# Nanobody design against a Clostridiaceae sensor histidine kinase

Target sequence: MNIWKKRSVIKLDILGEKDEYLSIIKRRSNGLYKLVEVFYDLSKLEANEYKFNMEKIDINKEVREHILLFYNDFENKNINVEINLLNEEVFVEADKTALERVFTNLFQNTIKYSRGEFKISLEKTKHNVKIILINSIDELTEREVENLFDRFYMKDKTRSTSSSELGLTITKLLIEKMNGKIRAEIINGVLIFTIDYPILIV

Starting nanobody: QVQLVESGGGLVQPGGSLRLSCAASRSLSDFLIVGWYRQAPGKERESVASHVSGLRAYYADSVKGRFTISRDNAKNTVYLQMNSLKPEDTAVYYCTTFELSERKQSWGQGTQVTVSS

Modelled complex:
């Protein structure tokens, strides 16, 4: 009875809109596939089996290039972006692909949560570079921010792309495995990500 | 360490206006974020307005269009202009600052705003 009813409903839905129905199925399948890939990477990172190709990277340049990659996305969402980068090269030891993944996850978080104001800046300390991402938000509680990197959900289920929580878990592990630190704070409706990363002295 | 002293609260009729002031003991340029929270009796503290250095001010939906945050750097003072006040705006209003280099949030003692006929 249930299979027969489901087949009947499927026939009626597909009759005039089958390309839309197939498109929905493809999007859900792609979402699940990406989620499995994220869990696989998390498993490898936690087991110290993730292979890093560490090299000398100008982090100031890397951030600039990634901002340019996302500029149209920020504009399409009417996000005002303030950019304060350094006027000099700052070298770190990192895996380039891993850094690109980190910034992609953080910028996708901005696109999802920002209320239209985003600031990114780099600051140099004696031994570290700080990368600071600031978003105006109103969808996260302070309790939710405290757990941003430690939450491990398969719930809520966006089919199209990574959950920001899953991407942030990966982000934290990638940064930490490359000898950096990342933290998140919410202050007065503002979400602040801070990355502290050792400077490579050459 | 910063000291924050709020003033300008009081009793006002619905539709009225008040201007809250928050005097800081240090230069406002030291703070990434300045802002205002409020807490009504029996309710959770909520953000009302905030200003991140270099960005536009943010406002809670319940006050947008009625409240305006501003600052006077020469006086080290943050303001909250509150117009078209409603009974729902009755709360203790707290000034807050955030200094990123020290990762330190500071709070004032609060000032009472009461909107009643």
């Amino acid at each position: 009875m249930n299979i027969w009813k489901k087949r009947s409903v499927i026939k009626l839905d597909i009759l005039g809109e089958k390309d839309e129905y197939l498109s929905i199925i493809k999007r859900r399948s792609n979402g699940l596939y990406k989620l499995v890939e994220v869990f696989y990477d998390l498993s490898k990172l936690e087991a110290n089996e993730y292979k890093f190709n560490m090299e000398k990277i100008d982090i100031n340049k890397e951030v600039r290039e990634h901002i340019l990659l996302f500029y149209n996305d920020f504009e399409n969402k009417n996000i005002n972006v303030e950019i304060n980068l350094l006027n000099e090269e700052v070298f770190v030891e990192a895996d380039k692909t891993a850094l690109e993944r980190v910034f992609t996850n953080l910028f996708q978080n901005t696109i999802k949560y920002s209320r239209g104001e985003f600031k990114i800046s780099l600051e140099k300390t004696k031994h570290n570079v700080k990368i600071i991402l600031i978003n105006s938000i109103d969808e996260l509680t302070e309790r939710e921010v405290e757990n941003l990197f430690d939450r491990f959900y398969m719930k809520d289920k966006t089919r199209s792309t990574s959950s920001s929580e899953l991407g942030l878990t990966i982000t934290k592990l990638l940064i930490e495995k490359m000898n950096g630190k990342i933290r998140a704070e919410i202050i007065n409706g503002v979400l602040i990500f801070t990355i502290d990363y050792p400077i490579l002295i050459v | 360490q910063v000291q924050l002293v709020e003033s300008g609260g009081g009793l006002v009729q619905p539709g009225g206006s008040l201007r809250l002031s928050c005097a800081a003991s240090r230069s406002l340029s030291d703070f990434l974020i300045v802002g205002w929270y409020r807490q009504a009796p029996g309710k959770e503290r909520e953000s009302v307005a905030s200003h991140v250095s270099g960005l536009r001010a943010y406002y809670a939906d319940s006050v947008k269009g009625r409240f305006t945050i501003s600052r006077d750097n020469a006086k080290n003072t943050v303001y909250l202009q509150m117009n078209s006040l409603k009974p729902e705006d009755t709360a203790v209003y707290y000034c807050t600052t955030f200094e990123l280099s020290e990762r330190k949030q500071s709070w004032g003692q609060g000032t009472q705003v009461t909107v009643s006929s």

The site lay mostly on strands of the target, a sensor histidine kinase from Clostridiaceae. Target residues Ile132, Ile134, Ile187, Val190 and Ile192 formed a hydrophobic patch, bordered by Glu117, Lys119, Arg183, Glu185 and a loop carrying Asn188. The nanobody covered the patch with all three CDRs, while its framework and CDR2 hydrogen-bonded to Asn188. Residues are numbered sequentially along each chain, not by an antibody scheme. All structures and binding outcomes here were computed, and none has been measured.

Candidate 1. R103Y replaced a CDR3 arginine that formed a salt bridge with the target's Glu185 and lay against the like-charged Arg183. With this change, the complex was predicted to be less stable than with the starting design, which remained the running best. Tyr103 packed against target Arg183 and Thr194 and hydrogen-bonded to Asp196. Losing the salt bridge probably cost more than the new contacts and the relief of repulsion returned.

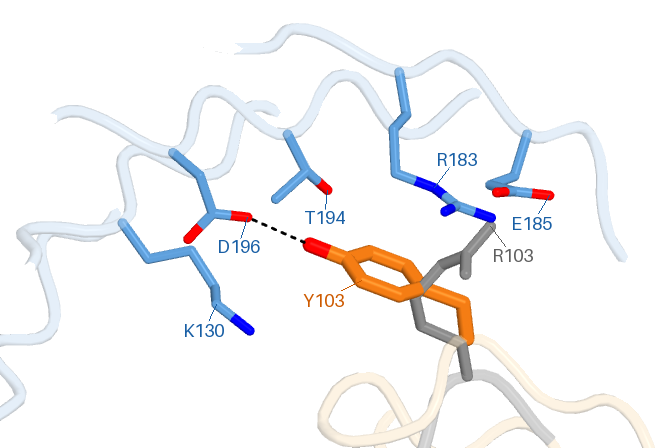
R103Y near target Arg183, Glu185, Thr194 and Asp196, with the old side chain in gray, the new one in orange and target residues in blue. Each close-up shows one of several predicted models, with close polar atoms joined by dashes; the text goes by what most predictions agree on, which may be fewer bonds.

Candidate 2. G54N added a side chain to a CDR2 glycine that only grazed the target's Glu82. This sequence was predicted to bind about as tightly as the running best, and it was not carried forward. Asn54 packed against Glu82 and hydrogen-bonded to it, but the backbone of binder Ser53 lost its hydrogen bond to target Lys119. The gain and the loss may have cancelled.

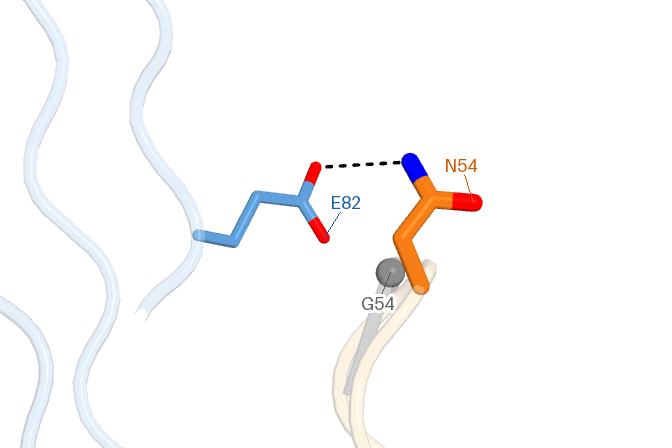
G54N beside target Glu82.

Candidate 3. F98K put a lysine in CDR3 where phenylalanine had rested on the target's Ile187 and Ile192. Modelled binding weakened sharply, and the change was dropped. No reliable bound arrangement emerged, so there were no new contacts to read. A charged amine was probably a poor substitute for a ring over two isoleucines, even with target Glu185 nearby.

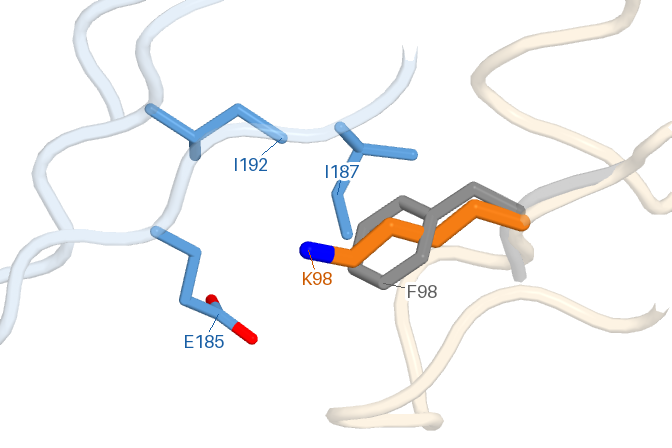
F98K laid onto the earlier design's pose, with target Glu185, Ile187 and Ile192.

Candidate 4. L100H exchanged a CDR3 leucine that packed against the target's Ile132. With histidine in place, the target was predicted to be engaged better, and this design became the running best. His100 kept the Ile132 contact and also packed against target Thr194 and hydrogen-bonded to it. A ring with polar nitrogens appeared to suit this spot, where the hydrophobic patch met a hydroxyl group.

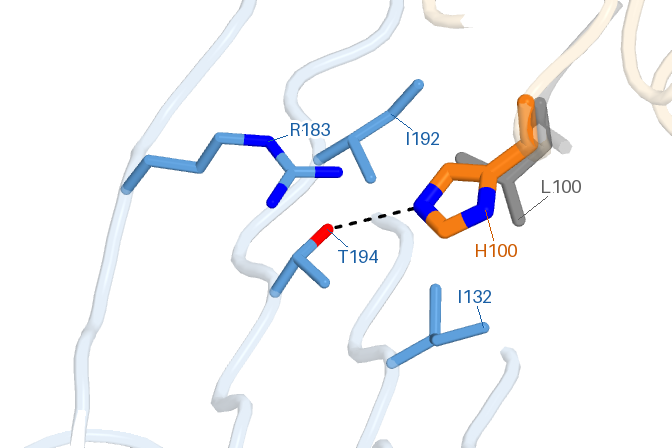
L100H with target Ile132, Arg183, Ile192 and Thr194.

Candidate 5. R103W, made on the His100 design, replaced the arginine lying against target Arg183 and paired with Glu185. The prediction was that it hurt binding badly, and it was discarded. The model could not place this nanobody with confidence. Tryptophan could not form the salt bridge, and its rigid bulk may have fitted poorly among charged side chains.

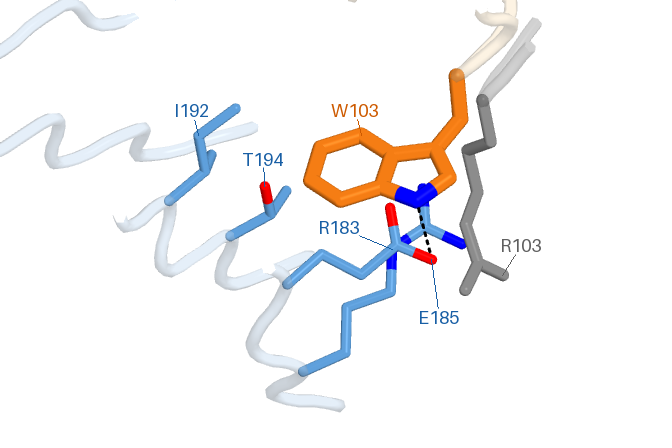
R103W with target Arg183, Glu185, Ile192 and Thr194.

Candidate 6. G54F/H100Y introduced two aromatic residues, one at the glycine skimming target Glu82 and one at the histidine that touched Ile132 and hydrogen-bonded to Thr194. The complex was expected to be far less stable, so neither change was kept. There was no dependable structure to inspect. Either larger side chain could have crowded the interface, and their effects could not be separated.

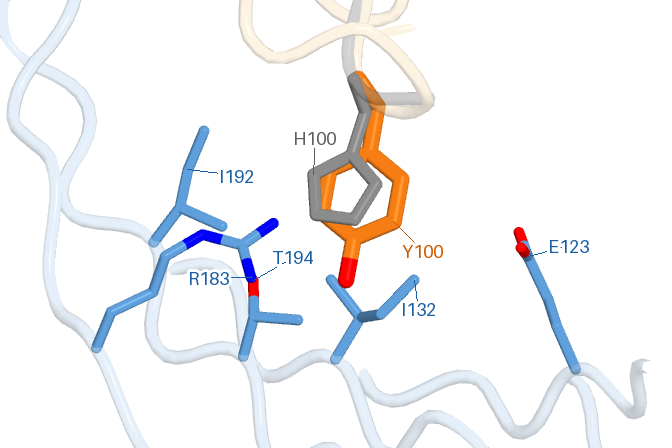
H100Y laid onto the earlier design's pose, with target Ile132, Arg183, Ile192 and Thr194.

Candidate 7. R103Y was tried again, now alongside His100, in place of the arginine that contacted target Arg183 and Glu185. This sequence was predicted to bind much more loosely than the running best and was set aside. Tyr103 packed against Arg183, Glu185 and Thr194 without the earlier hydrogen bond to Asp196. Elsewhere, binder Arg56 lost its backbone hydrogen bond to target Glu117, and binder Asp61 lost a salt bridge to target Arg115. These distant losses suggested that the whole nanobody had shifted.

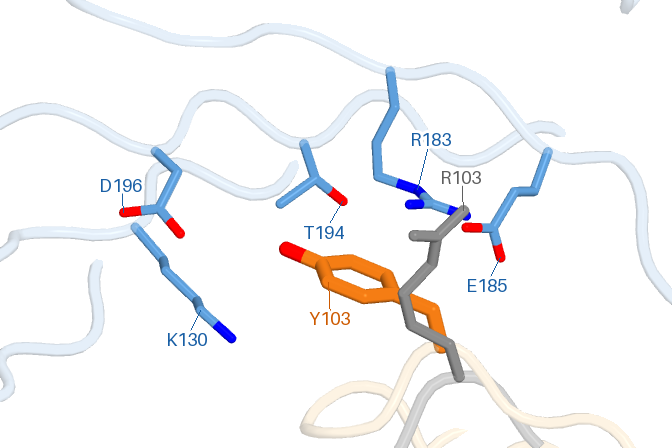
R103Y with target Lys130, Arg183, Glu185, Thr194 and Asp196.

Candidate 8. G54R placed a positive charge at the CDR2 glycine that lay just within reach of target Glu82. Predicted binding weakened greatly, and the running best stood. Arg54 formed no salt bridge and hardly met Glu82. Its neighbours also lost contacts: binder Val52 left target Ile134, and Ser53 and Leu55 both let go of target Lys119. The long side chain may have disturbed the CDR2 loop while offering little in return.

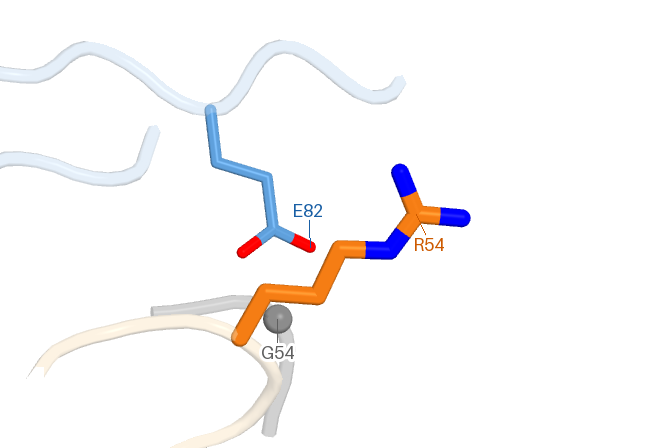
G54R beside target Glu82.

Candidate 9. L32W/Q105W enlarged CDR1 Leu32, which packed on target Ile134 and Ile192, and CDR3 Gln105, which lay on Ile187. With both in place, the target was predicted to be engaged far worse than by the running best, and the pair was dropped. The binding mode was left uncertain. The patch may have lacked room for a tryptophan at one or both positions.

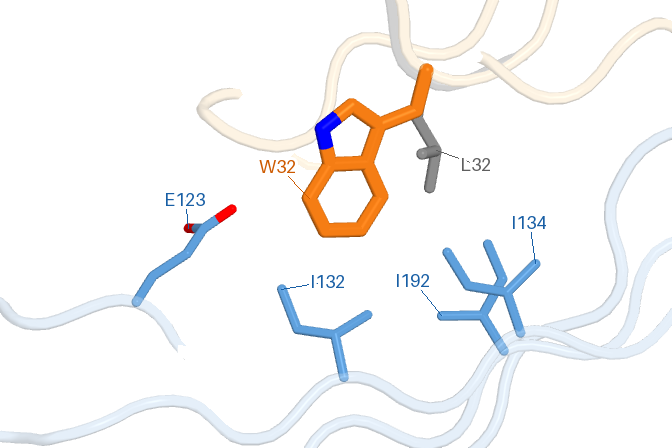
L32W laid onto the earlier design's pose, with target Ile132, Ile134 and Ile192.

Candidate 10. V52Y/Y58E altered two CDR2 residues. Val52 had packed against target Ile134 and Val190, and Tyr58 had packed against target Arg115 and hydrogen-bonded to it. In the prediction the pair did serious harm to binding, and it was not kept. No trustworthy pose resulted. Tyrosine may have overfilled the valine's space, or glutamate may have been repelled by target Glu117, but neither change was tested alone.

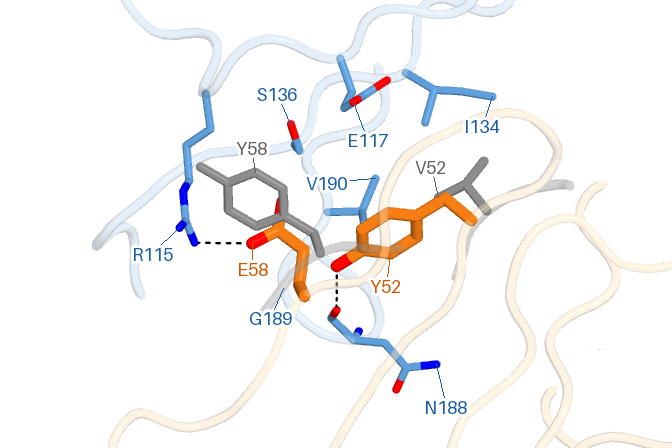
V52Y/Y58E with target Arg115, Glu117, Ile134, Ser136 and Val190.

Candidate 11. S50Y replaced a small CDR2 residue that sat against target Asn188 and hydrogen-bonded to its backbone. The complex was predicted to be much less stable, and serine was retained. The model found no convincing way to dock the variant. Asn188 was closely surrounded by nanobody residues, which probably left no space for a ring.

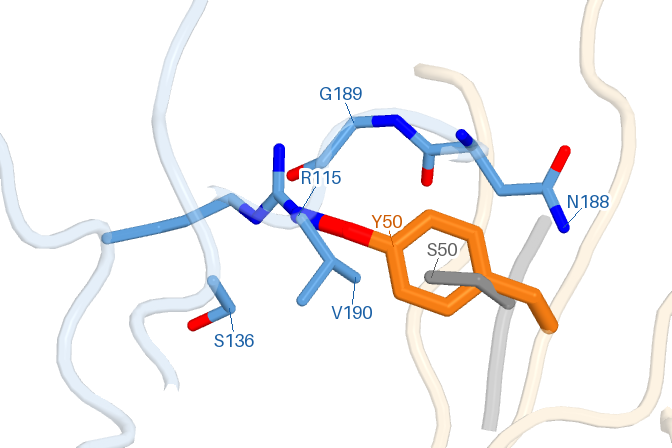
S50Y with target Asn188, Gly189 and Val190.

Candidate 12. S53W changed a CDR2 serine whose backbone hydrogen-bonded to target Lys119. The sequence was expected to bind more loosely than the running best and was not adopted. Trp53 kept the backbone bond, and its large ring added no contact. The contacts did not explain the decline.

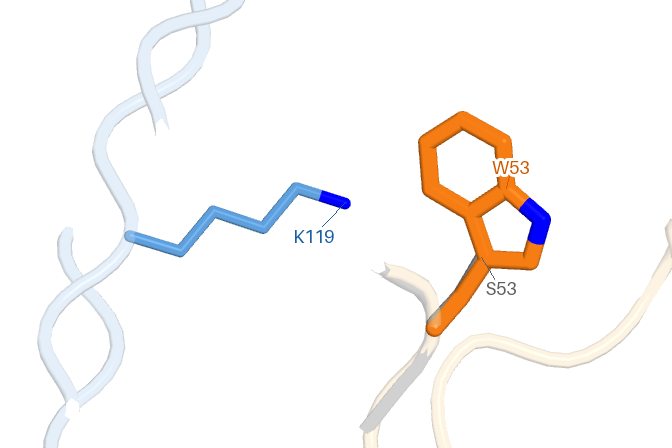
S53W beside target Lys119.

Candidate 13. F98Y added a hydroxyl to the CDR3 ring that covered target Ile187 and Ile192. Predicted binding strengthened, and the design, carrying Tyr98 and His100, became the running best. Tyr98 kept both isoleucine contacts and gained a hydrogen bond to target Glu185, although binder Gln105 no longer packed on Ile187. Unlike lysine, tyrosine could reach the acidic neighbour while preserving the aromatic packing, which probably accounted for the gain.

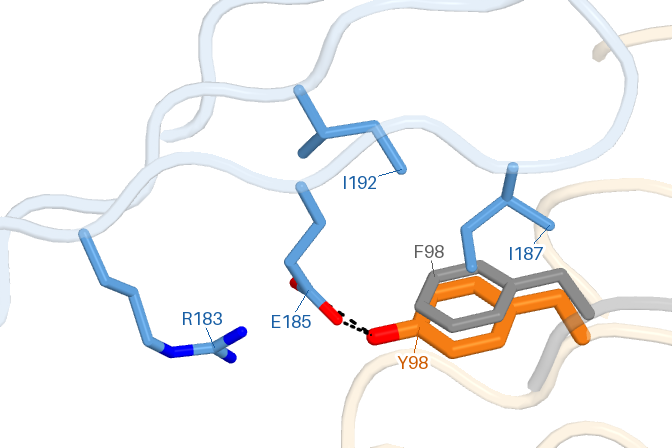
F98Y with target Arg183, Glu185, Ile187 and Ile192.

Candidate 14. G54R was repeated on the new running best, where the glycine lightly brushed target Asn80 and Glu82. With arginine in place, the target was predicted to be engaged worse, so glycine stayed. Arg54 packed against Glu82 this time but again made no salt bridge. No neighbouring contacts were lost, leaving the cause unclear, though the loop may have benefited from glycine's backbone freedom.

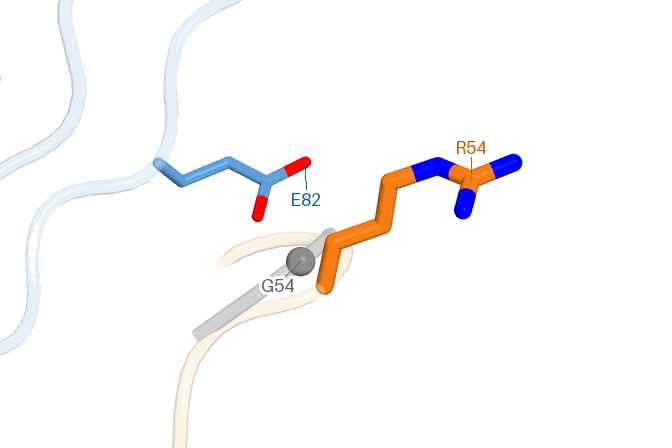
G54R with target Glu82.

Candidate 15. G35N gave a side chain to a CDR1 glycine that made only marginal contact with target Asn188. The change was predicted to hurt binding severely and was discarded. Asn35 packed against Asn188 and hydrogen-bonded to it. However, framework Tyr37 lost its hydrogen bond to the Asn188 backbone, and binder Tyr58 came off target Gly189. The added atoms probably displaced a target loop that had already been well seated.

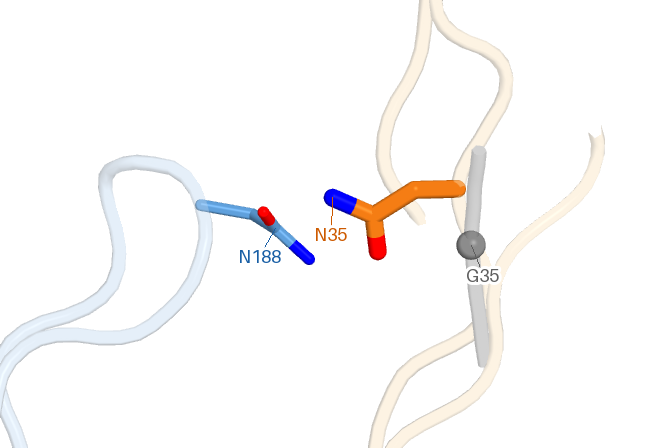
G35N beside target Asn188.

Candidate 16. G54S made a smaller addition at the glycine bordering target Asn80 and Glu82. The modelled complex was less stable than that of the running best, and the change was not kept. Ser54 hydrogen-bonded to Glu82 and binder Leu55 gained packing there, but Ser53 lost its backbone bond to target Lys119. Asparagine had made a similar trade with no net cost on the starting design, and neither result suggested that reaching Glu82 was worthwhile.

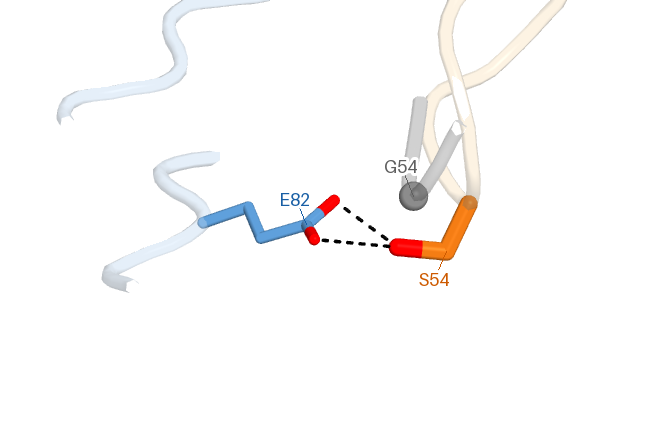
G54S beside target Glu82.

Candidate 17. S53P/Y58N changed the CDR2 serine whose backbone bonded to target Lys119 and the tyrosine that now packed on target Arg115 and Gly189. Binding was predicted to tighten, and both changes joined Tyr98 and His100 in the running best. Pro53 preserved the backbone bond. Asn58 packed on target Ser136 and hydrogen-bonded to Arg115 and to the backbones of Ile137 and Gly189. Proline may have steadied the loop and asparagine may have fitted the polar surroundings, but the credit could not be divided.

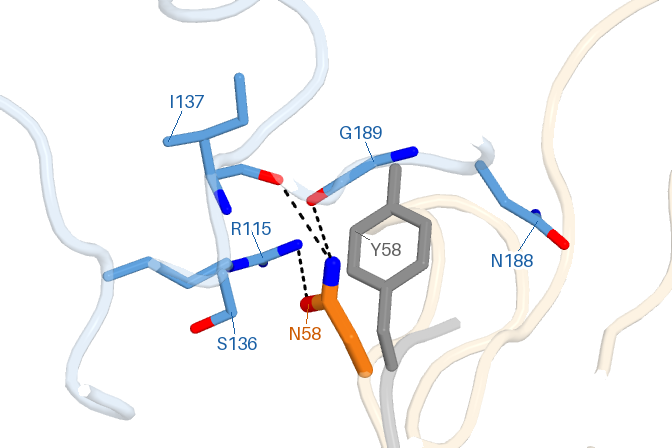
Y58N with target Arg115, Ser136, Ile137 and Gly189.

Candidate 18. N58L swapped the asparagine that touched target Ser136 and hydrogen-bonded to Arg115, Ile137 and Gly189 for a nonpolar residue of similar size. Predicted binding was essentially unchanged, and Asn58 was retained. Leu58 packed against target Glu117 and Ser136, and framework Ser47 gained a hydrogen bond to the backbone of target Asn188. The asparagine's hydrogen bonds therefore seemed replaceable, and size may have mattered more than polarity here.

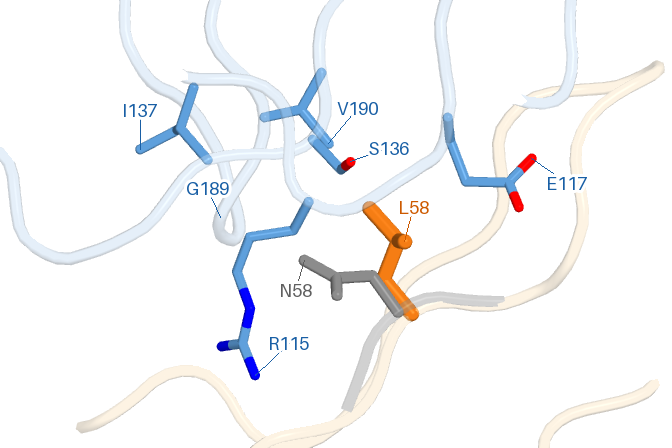
N58L with target Arg115, Glu117, Ser136, Ile137 and Gly189.

The best design overall was candidate 17, carrying S53P/Y58N/F98Y/H100 in place of the starting Ser53, Tyr58, Phe98 and Leu100. It was predicted to bind far better than the starting nanobody, with a confidently modelled interface.

Final nanobody: QVQLVESGGGLVQPGGSLRLSCAASRSLSDFLIVGWYRQAPGKERESVASHVPGLRANYADSVKGRFTISRDNAKNTVYLQMNSLKPEDTAVYYCTTYEHSERKQSWGQGTQVTVSS

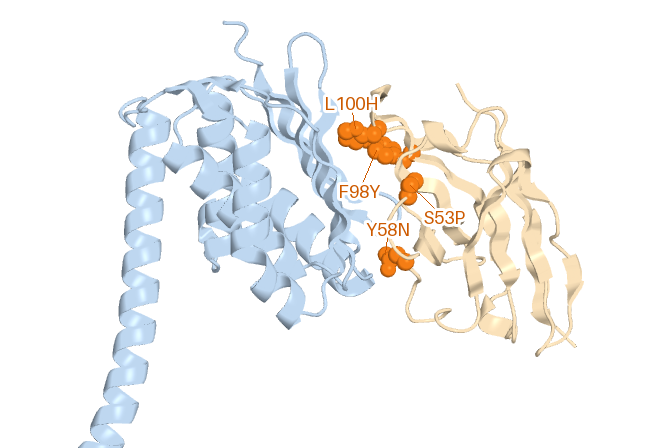
The whole final complex, with the target in pale blue, the nanobody in pale orange and the side chains that differ from the start as orange spheres.

The predictions favored a binder that covered the target's hydrophobic patch with compact nonpolar residues at 32, 33 and 52, and with rings that also reached its polar rim: Tyr98 toward target Glu185 and His100 toward target Thr194. They favored keeping binder Tyr37, Ser47, Ala49 and Ser50 around target Asn188, with Gly35 leaving it room. In CDR2, the preferred design held target Lys119 through the Pro53 backbone and target Glu117 through Arg56, while position 58 accepted either asparagine or leucine. Arginine was preferred over aromatic residues at 103, although its salt bridge to Glu185 was absent from the final model.

The predictions argued against lysine at 98, added bulk at 35, 50 or 103, and tryptophan at 53. Large aromatics at 32, 52, 100 and 105 were also suspect, though they were tried only in paired changes. Nothing tried at 54 improved on glycine. New hydrogen bonds were most promising when they left the existing hold on the target's isoleucines, Asn188 and Lys119 largely intact.